The site on this target, a FeS cluster biogenesis domain-containing protein from Bacilli, posed a problem of mixed chemistry. Aspartates lay among tyrosines and aliphatic side chains, so a binder had to cover nonpolar surface beside charges that are costly to pull out of water. The binder was a 118-residue nanobody. All structures and binding effects described here were computed, not measured.

Target sequence: MVLKITAAAQEKIQKQMTTDQALLLDLNDGVGPFSKVGFCSLDTDFRLLIVPNDADLKSYTETFDSEMGPIHYKAYTADYFDGHEVLDLDEKRQVLTLVNNSGVVDNRVPIIVFDHEKITE

Starting nanobody: QLQLVESGGGLVQAGGSLRLSCTASGSVWSMGWFRQGPGKEREFVASIRVSDGKIHYADSVKGRFTISRDNAKNTLYLQMNSLKSEDTAVYYCAAFVSGSGNQKYQHWGKGTRVTVSS

The predicted pose of the binder on its target:
Amino acid sequence: MVLKITAAAQEKIQKQMTTDQALLLDLNDGVGPFSKVGFCSLDTDFRLLIVPNDADLKSYTETFDSEMGPIHYKAYTADYFDGHEVLDLDEKRQVLTLVNNSGVVDNRVPIIVFDHEKITE
Amino acid sequence: QLQLVESGGGLVQAGGSLRLSCTASGSVWSMGWFRQGPGKEREFVASIRVSDGKIHYADSVKGRFTISRDNAKNTLYLQMNSLKSEDTAVYYCAAFVSGSGNQKYQHWGKGTRVTVSS
């Protein structure tokens, strides 16, 4: 599956990256090592995660092809996708948006950086 | 708001079978089963998208578990066959409620315990 990342979005993401990192498109649903657990009908948002390249990605078994290389995601969250996903930058708010041919999948996709300590602790 | 009620958990011997049910109180976009074993993180098991019946399975359960849905009863099922001790977990029903637009919601049931004895 292809994820288009606009040039503005690429620049925003790259500013947060260092070397040897992987990118995840994560639904913050409490599943997997990088998701905080929620047990009620609170807001569940997509996030772009920057994680160490050697991290155990467990639940993130699928990938998009993108301008920034593979973007890992959890297979069942593809139920929100139609195969025409675009990650764009809202220039006014300076936050990423995820859209497709059906409309806005998520209007606020924060970039979150994890390091080895955050993953293990 | 949306309520998810699981049932069907219990104690079963390895190699045995068990069927879980989950009834949703309202419209959903997708439903699924997740599980959390002792000392482990919550993991995906299986899901079904309501509009077209698209199904996903975790590799660890493919060929042994079958997800299905009864639209008239708004009920999700998980048929678990050839159970292993590794399948011991609390099983959670979850639903995605979002359509096109903004904010996604994910709703969780309280869970039903499955214990597989050797």
């Amino acid at each position: 599956m292809v994820l288009k990342i606009t040039a503005a979005a690429q620049e925003k993401i790259q500013k947060q990256m260092t070397t040897d990192q992987a990118l995840l498109l994560d639904l913050n649903d409490g599943v997997g090592p990088f998701s905080k657990v929620g047990f009620c009908s609170l807001d569940t948002d997509f996030r772009l995660l920057i994680v160490p390249n050697d991290a155990d990605l467990k639940s993130y078994t699928e990938t998009f092809d993108s301008e920034m290389g593979p973007i890992h995601y959890k297979a069942y969250t593809a139920d929100y996708f139609d195969g025409h996903e675009v990650l764009d930058l809202d220039e006014k708010r300076q936050v990423l948006t995820l859209v497709n041919n059906s409309g806005v999948v998520d209007n606020r996709v924060p970039i979150i950086v994890f390091d080895h300590e955050k993953i293990t602790e | 708001q949306l309520q998810l009620v699981e049932s069907g958990g219990g104690l079963v011997q390895a190699g045995g079978s068990l069927r879980l049910s989950c009834t949703a109180s309202g419209s959903v976009w997708s439903m699924g089963w997740f599980r959390q074993g002792p000392g482990k993180e919550r993991e995906f098991v299986a899901s079904i998208r309501v509009s077209d019946g698209k199904i996903h399975y975790a590799d660890s359960v493919k060929g042994r578990f079958t997800i299905s849905r009864d639209n008239a009863k708004n009920t999700l099922y998980l048929q678990m066959n050839s159970l292993k001790s590794e399948d011991t977990a609390v099983y959670y029903c979850a639903a995605f409620v979002s359509g096109s637009g903004n904010q996604k919601y994910q709703h969780w049931g309280k869970g039903t315990r499955v214990t597989v004895s050797s």

Residues are numbered sequentially along each chain, not by an antibody scheme. The target site comprised a helix carrying Tyr76, Asp79 and Tyr80, a strand with Val104 to Asp106, and neighboring strands and loops. Each variant was compared with the parent sequence, meaning the best design up to that point, and only improvements were carried forward.

## Variant 1: W29R

Binder Trp29, in the first binding loop (CDR1), lay against target Asp79 and Tyr80. With W29R, predicted association was favored over the parent sequence, and the substitution was kept. Arg29 retained only the Tyr80 contact, so packing did not explain the gain, though a positive charge may have suited the acidic surroundings.

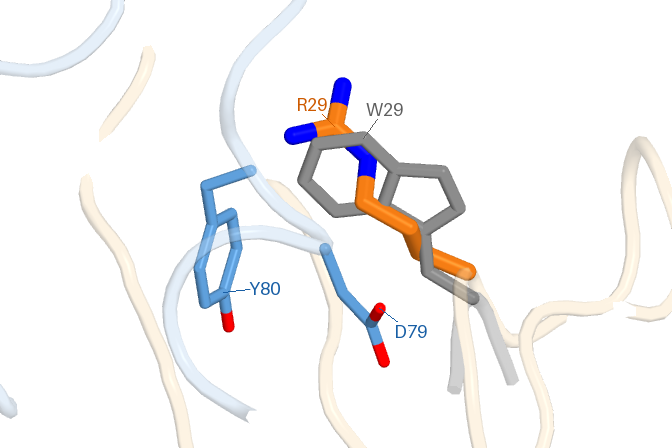
W29R beside target Asp79 and Tyr80, with the old side chain gray, the new one orange and target residues blue. The close-ups each come from a single predicted structure, whose polar contacts are dashed; some don't hold up in repeat predictions, and the text doesn't count them.

## Variant 2: S30D

Next in CDR1, Ser30 touched target Asp79 and hydrogen-bonded to it. The S30D variant showed greatly reduced predicted binding. No reliable pose emerged, but a larger side chain bringing one carboxylate up to another was a plausible cause.

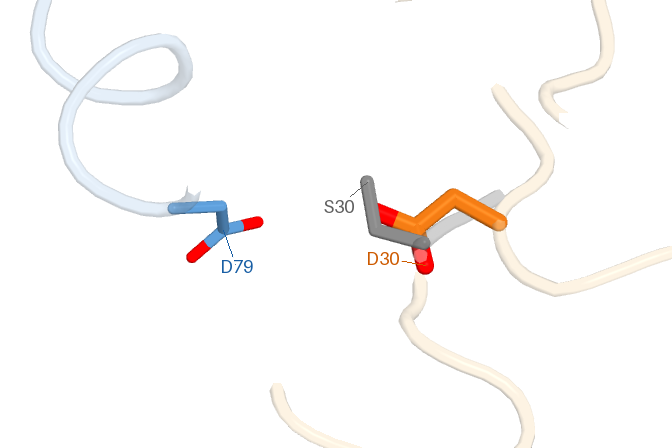
S30D with target Asp79.

## Variant 3: S30R

S30R exchanged the same serine, a partner of target Asp79, for a long, positive side chain. This binder was predicted to fall far short of the parent sequence and could not be placed with confidence. Since both charges fared badly, limited room seemed the likelier constraint.

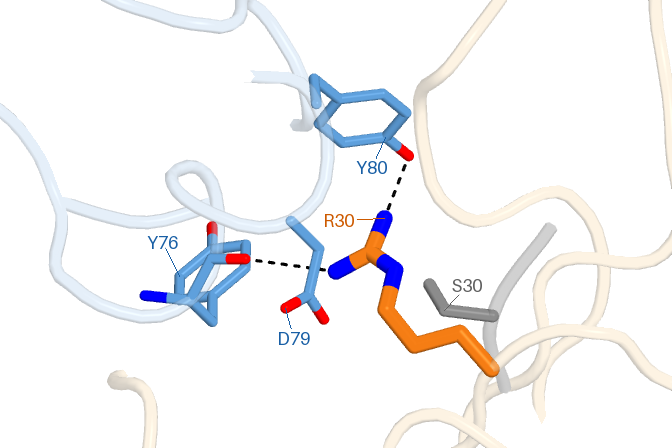
S30R with target Tyr76, Asp79 and Tyr80.

## Variant 4: H56Y

Binder His56, at the edge of CDR2, rested on target Tyr76 and hydrogen-bonded to Asp79. With H56Y introduced, computed affinity fell steeply. The pose was uncertain, but tyrosine's longer reach probably could not reproduce both of the imidazole's contacts.

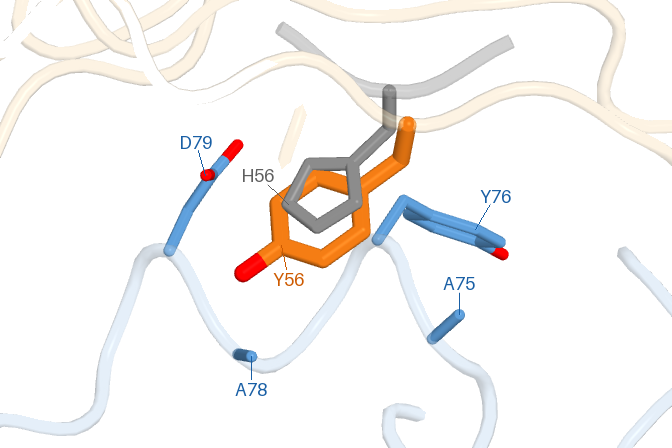
H56Y with target Ala75, Tyr76, Ala78 and Asp79.

## Variant 5: R49H

Arg49, in the binder's CDR2, leaned on target Asp79. R49H greatly weakened predicted affinity and left no trustworthy pose. Histidine is shorter and mostly neutral, so it presumably made a poorer neighbor for the aspartate.

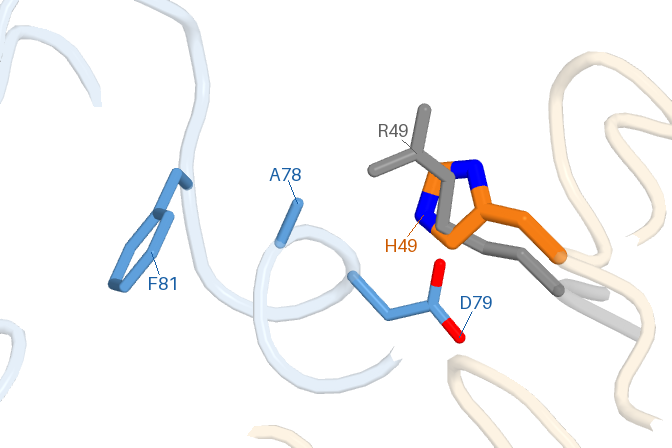
R49H with target Ala78, Asp79 and Phe81.

## Variant 6: F96W

Phe96, in the binder's CDR3, nestled against target Tyr76 and Tyr80. With F96W present, the binder's hold was expected to loosen severely. No dependable structure showed why, although the bulkier indole may not have fitted against the two tyrosines.

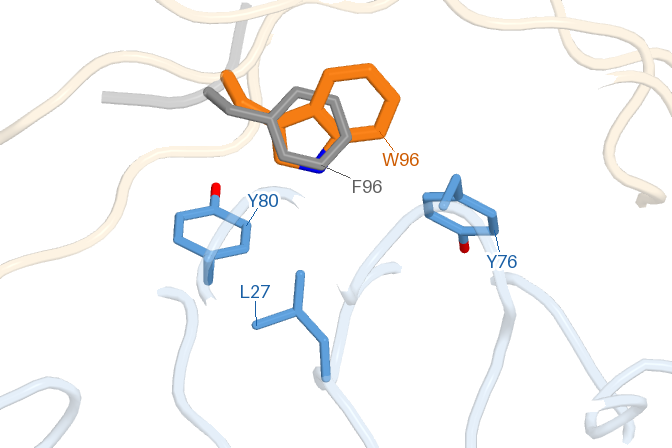
F96W with target Leu27, Tyr76 and Tyr80.

## Variant 7: H56V

H56V put a small, branched side chain where the binder's histidine met target Tyr76 and Asp79. Modelled association was strongly disfavored relative to the parent sequence, and the pose was unresolved. Valine has neither a ring nor a hydrogen-bonding group. Together with the tyrosine result, this suggested a need for histidine's particular shape and polarity.

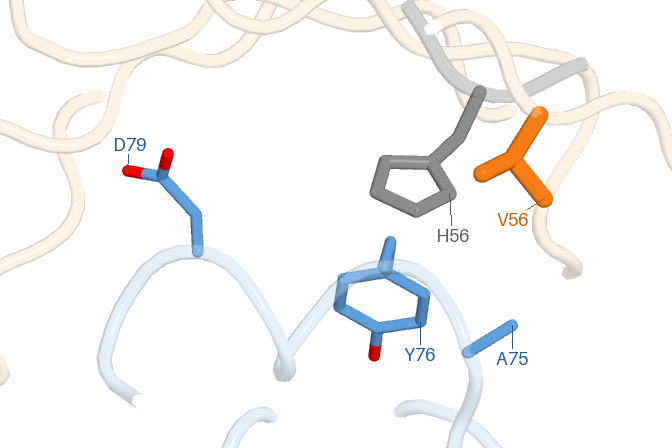
H56V with target Ala75, Tyr76 and Asp79.

## Variant 8: Q106I

Binder Gln106, in CDR3, only grazed target Leu27, Asp29, Thr44 and Tyr76. The Q106I variant showed greatly improved predicted binding and became the parent sequence. Ile106 packed against target Asp29 and Thr44, although a backbone hydrogen bond between binder Tyr105 and target Tyr80 was lost. Even polar residues offer carbon surface, such as threonine's methyl group, and isoleucine probably covered it better than a flexible amide had.

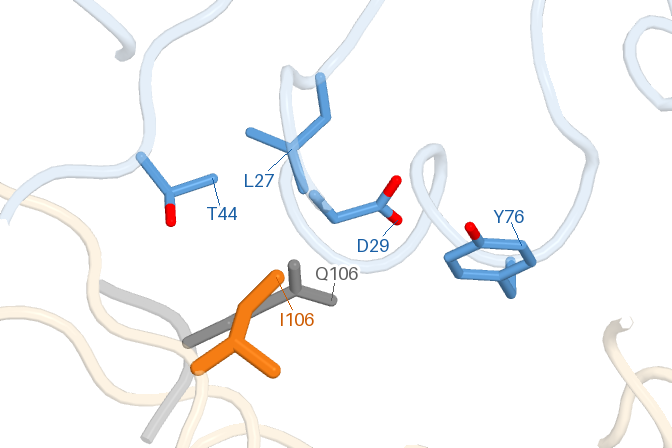
Q106I with target Leu27, Asp29, Thr44 and Tyr76.

## Variant 9: R49E

In the new parent sequence, Arg49 lay against target Asp79 and hydrogen-bonded to the backbone of Asp79 and Phe81. The binder bearing R49E was predicted to underperform by a wide margin. Glu49 found no stable contact, and the pose shifted. Binder Arg29 traded target Tyr80 for a salt bridge with Asp79, binder His56 left Ala75 and Tyr76, and new framework contacts formed with target Val31 and Gly32. Glutamate cannot donate hydrogen bonds to backbone carbonyls, and Asp79 likely repelled it.

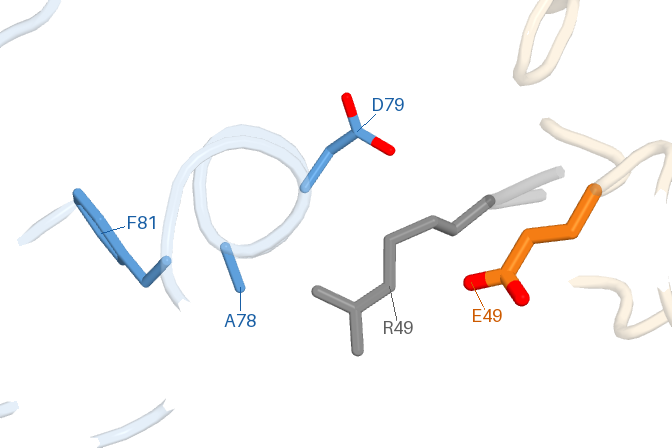
R49E with target Ala78, Asp79 and Phe81.

## Variant 10: S30R with Ile106

S30R was tried on the updated parent sequence, where Ser30 still hydrogen-bonded to target Asp79. With arginine introduced, predicted affinity dropped sharply. Arg30 formed a salt bridge with Asp79, but binder Phe96 lost its packing on target Tyr80, as did binder Lys104 on target Asp106. Accommodating the large side chain apparently cost more than the ion pair returned.

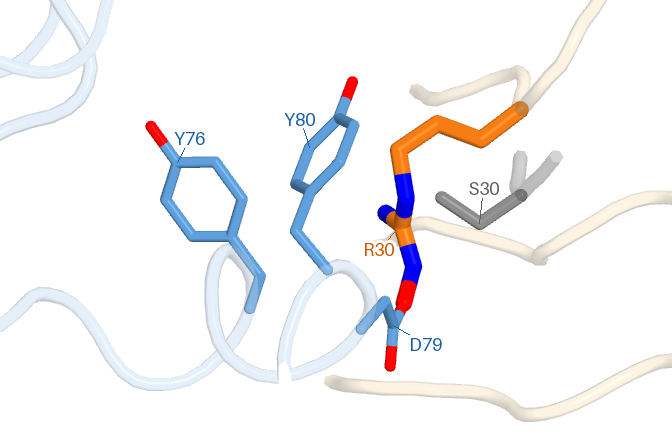
S30R with target Tyr76, Asp79 and Tyr80.

## Variant 11: H56Y with Ile106

Binder His56 now touched target Ala75 and Tyr76 while hydrogen-bonding to Asp79. H56Y again weakened computed affinity greatly. Tyr56 merely brushed target Ala75, Ala78 and Asp79, and binder Arg49 no longer packed against Asp79. The larger ring seemed unable to settle on the helix without disturbing its neighbor.

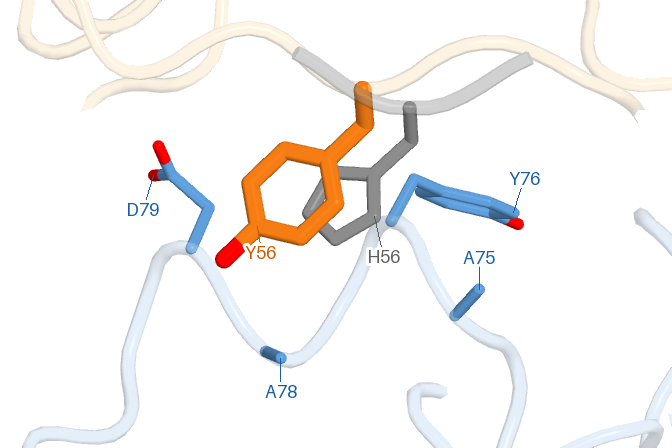
H56Y with target Ala75, Tyr76, Ala78 and Asp79.

## Variant 12: R49N

R49N placed a short, neutral amide where the binder's arginine reached the backbone of target Asp79 and Phe81. With it present, the modelled grip loosened drastically. Asn49 hydrogen-bonded to Asp79, and binder Val97 gained a backbone hydrogen bond with target Tyr80. However, binder His56 lost target Tyr76 and Asp79, and binder Ile106 lost target Thr44. Hydrogen bonding alone apparently could not replace arginine's reach and charge.

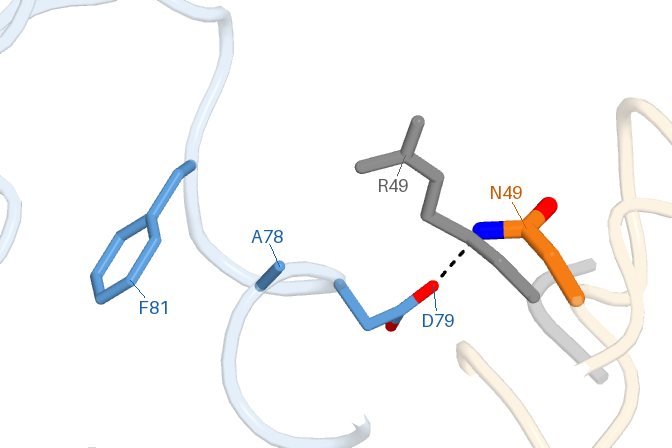
R49N with target Ala78, Asp79 and Phe81.

## Variant 13: K104M

Binder Lys104, in CDR3, packed among target Thr44, Phe46, Tyr80, Val105 and Asp106. It also hydrogen-bonded to the backbone of Thr44 and Val105 and formed a salt bridge with Asp106. For the binder carrying K104M, predicted association was disfavored relative to the parent sequence. Met104 lay against target Leu27, Asp45, Phe46, Tyr80 and Asp106 but made none of those polar bonds. Methionine mimics lysine's nonpolar stem, so the missing charged tip was the likely cause.

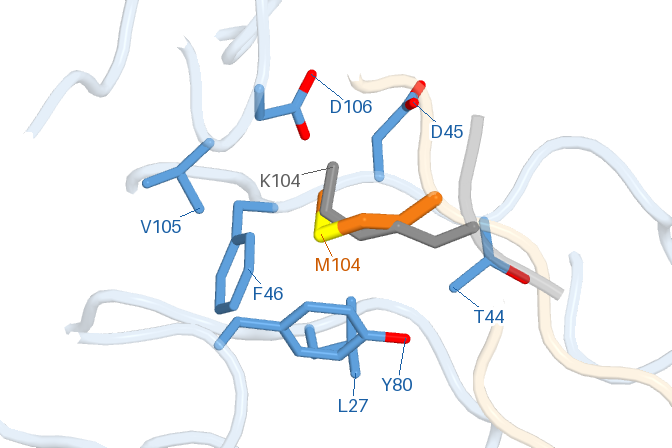
K104M with target residues including Thr44, Phe46, Tyr80, Val105 and Asp106.

## Variant 14: R49G

R49G removed the binder side chain that engaged target Asp79 and Phe81. The variant showed much poorer predicted binding. Gly49 scarcely reached Asp79, and binder His56 lost its contacts with Tyr76 and Asp79. A new salt bridge from binder Arg29 to Asp79 did not compensate. As with glutamate and asparagine, the losses suggested that Arg49 helped keep His56 seated on the helix.

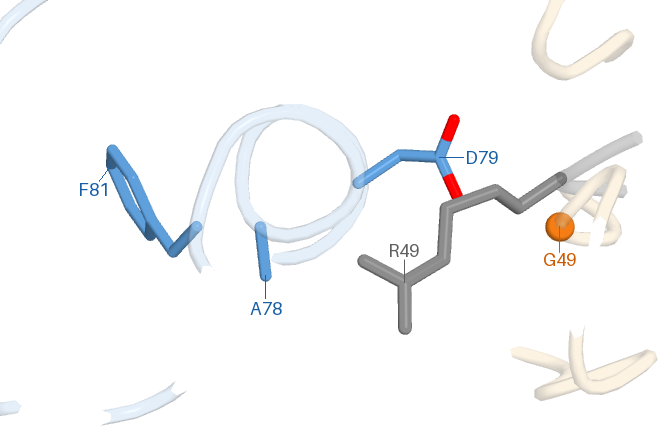
R49G with target Ala78, Asp79 and Phe81.

## Variant 15: N102S

Binder Asn102, in CDR3, rested on target Val104. The binder bearing N102S was predicted to outperform the parent sequence and replaced it. Ser102 kept that contact, added target Asp106 and hydrogen-bonded to the backbone of target Asn107. Binder Ile106 also gained a backbone-to-backbone hydrogen bond with target Leu42. The smaller side chain may have let the loop settle closer.

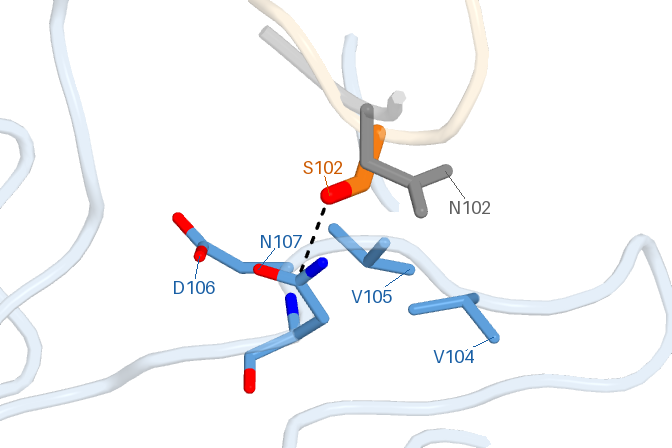
N102S with target Val104, Val105, Asp106 and Asn107.

## Variant 16: S30H

In this parent sequence, Ser30 simply lay against target Asp79. With S30H introduced, computed affinity fell, and serine was retained. His30 touched both Asp79 and Tyr80, so its contacts did not explain the decline. Crowding remained plausible, since every replacement tried here was larger than serine.

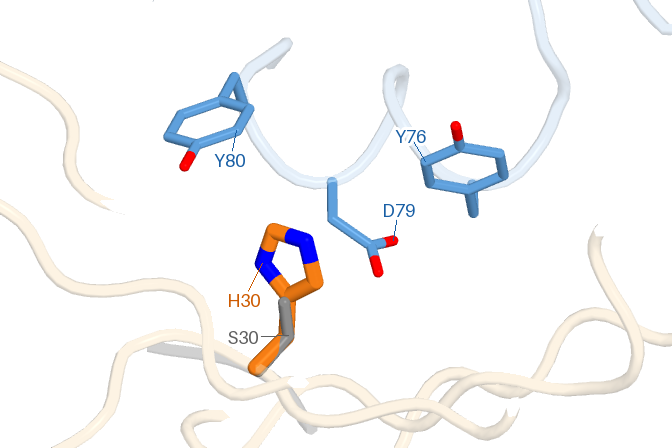
S30H with target Tyr76, Asp79 and Tyr80.

## The final design and what the predictions favored

The best design was variant 15, which combined W29R, Q106I and N102S. It ranked far above the start in predicted binding, and its interface was modelled with confidence.

Final nanobody: QLQLVESGGGLVQAGGSLRLSCTASGSVRSMGWFRQGPGKEREFVASIRVSDGKIHYADSVKGRFTISRDNAKNTLYLQMNSLKSEDTAVYYCAAFVSGSGSQKYIHWGKGTRVTVSS

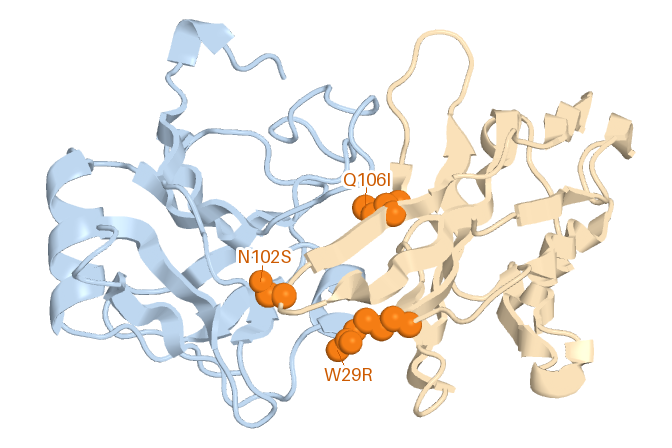
The final complex, with the target pale blue, the binder pale orange and side chains that differ from the start as orange spheres.

Around target Asp79, the predictions favored a closely fitted polar group on the binder: a small serine at 30, a long, positive arginine at 49 and a histidine at 56 that both packed and hydrogen-bonded. Arginine was preferred to tryptophan at 29, and phenylalanine to tryptophan at 96, against the target's tyrosines. Binder Phe34 and Phe44 also covered target Tyr76, but were never varied.

Further along CDR3, the predictions favored a small hydrogen-bonding serine at 102, a lysine at 104 supplying both packing and a salt bridge to target Asp106, and a nonpolar isoleucine at 106. They argued against added bulk at binder positions 30 and 96, acidic residues facing target Asp79, replacing Arg49 or His56, and removing the charge of Lys104. A new salt bridge or hydrogen bond was not enough when the established contacts on the target helix were disrupted.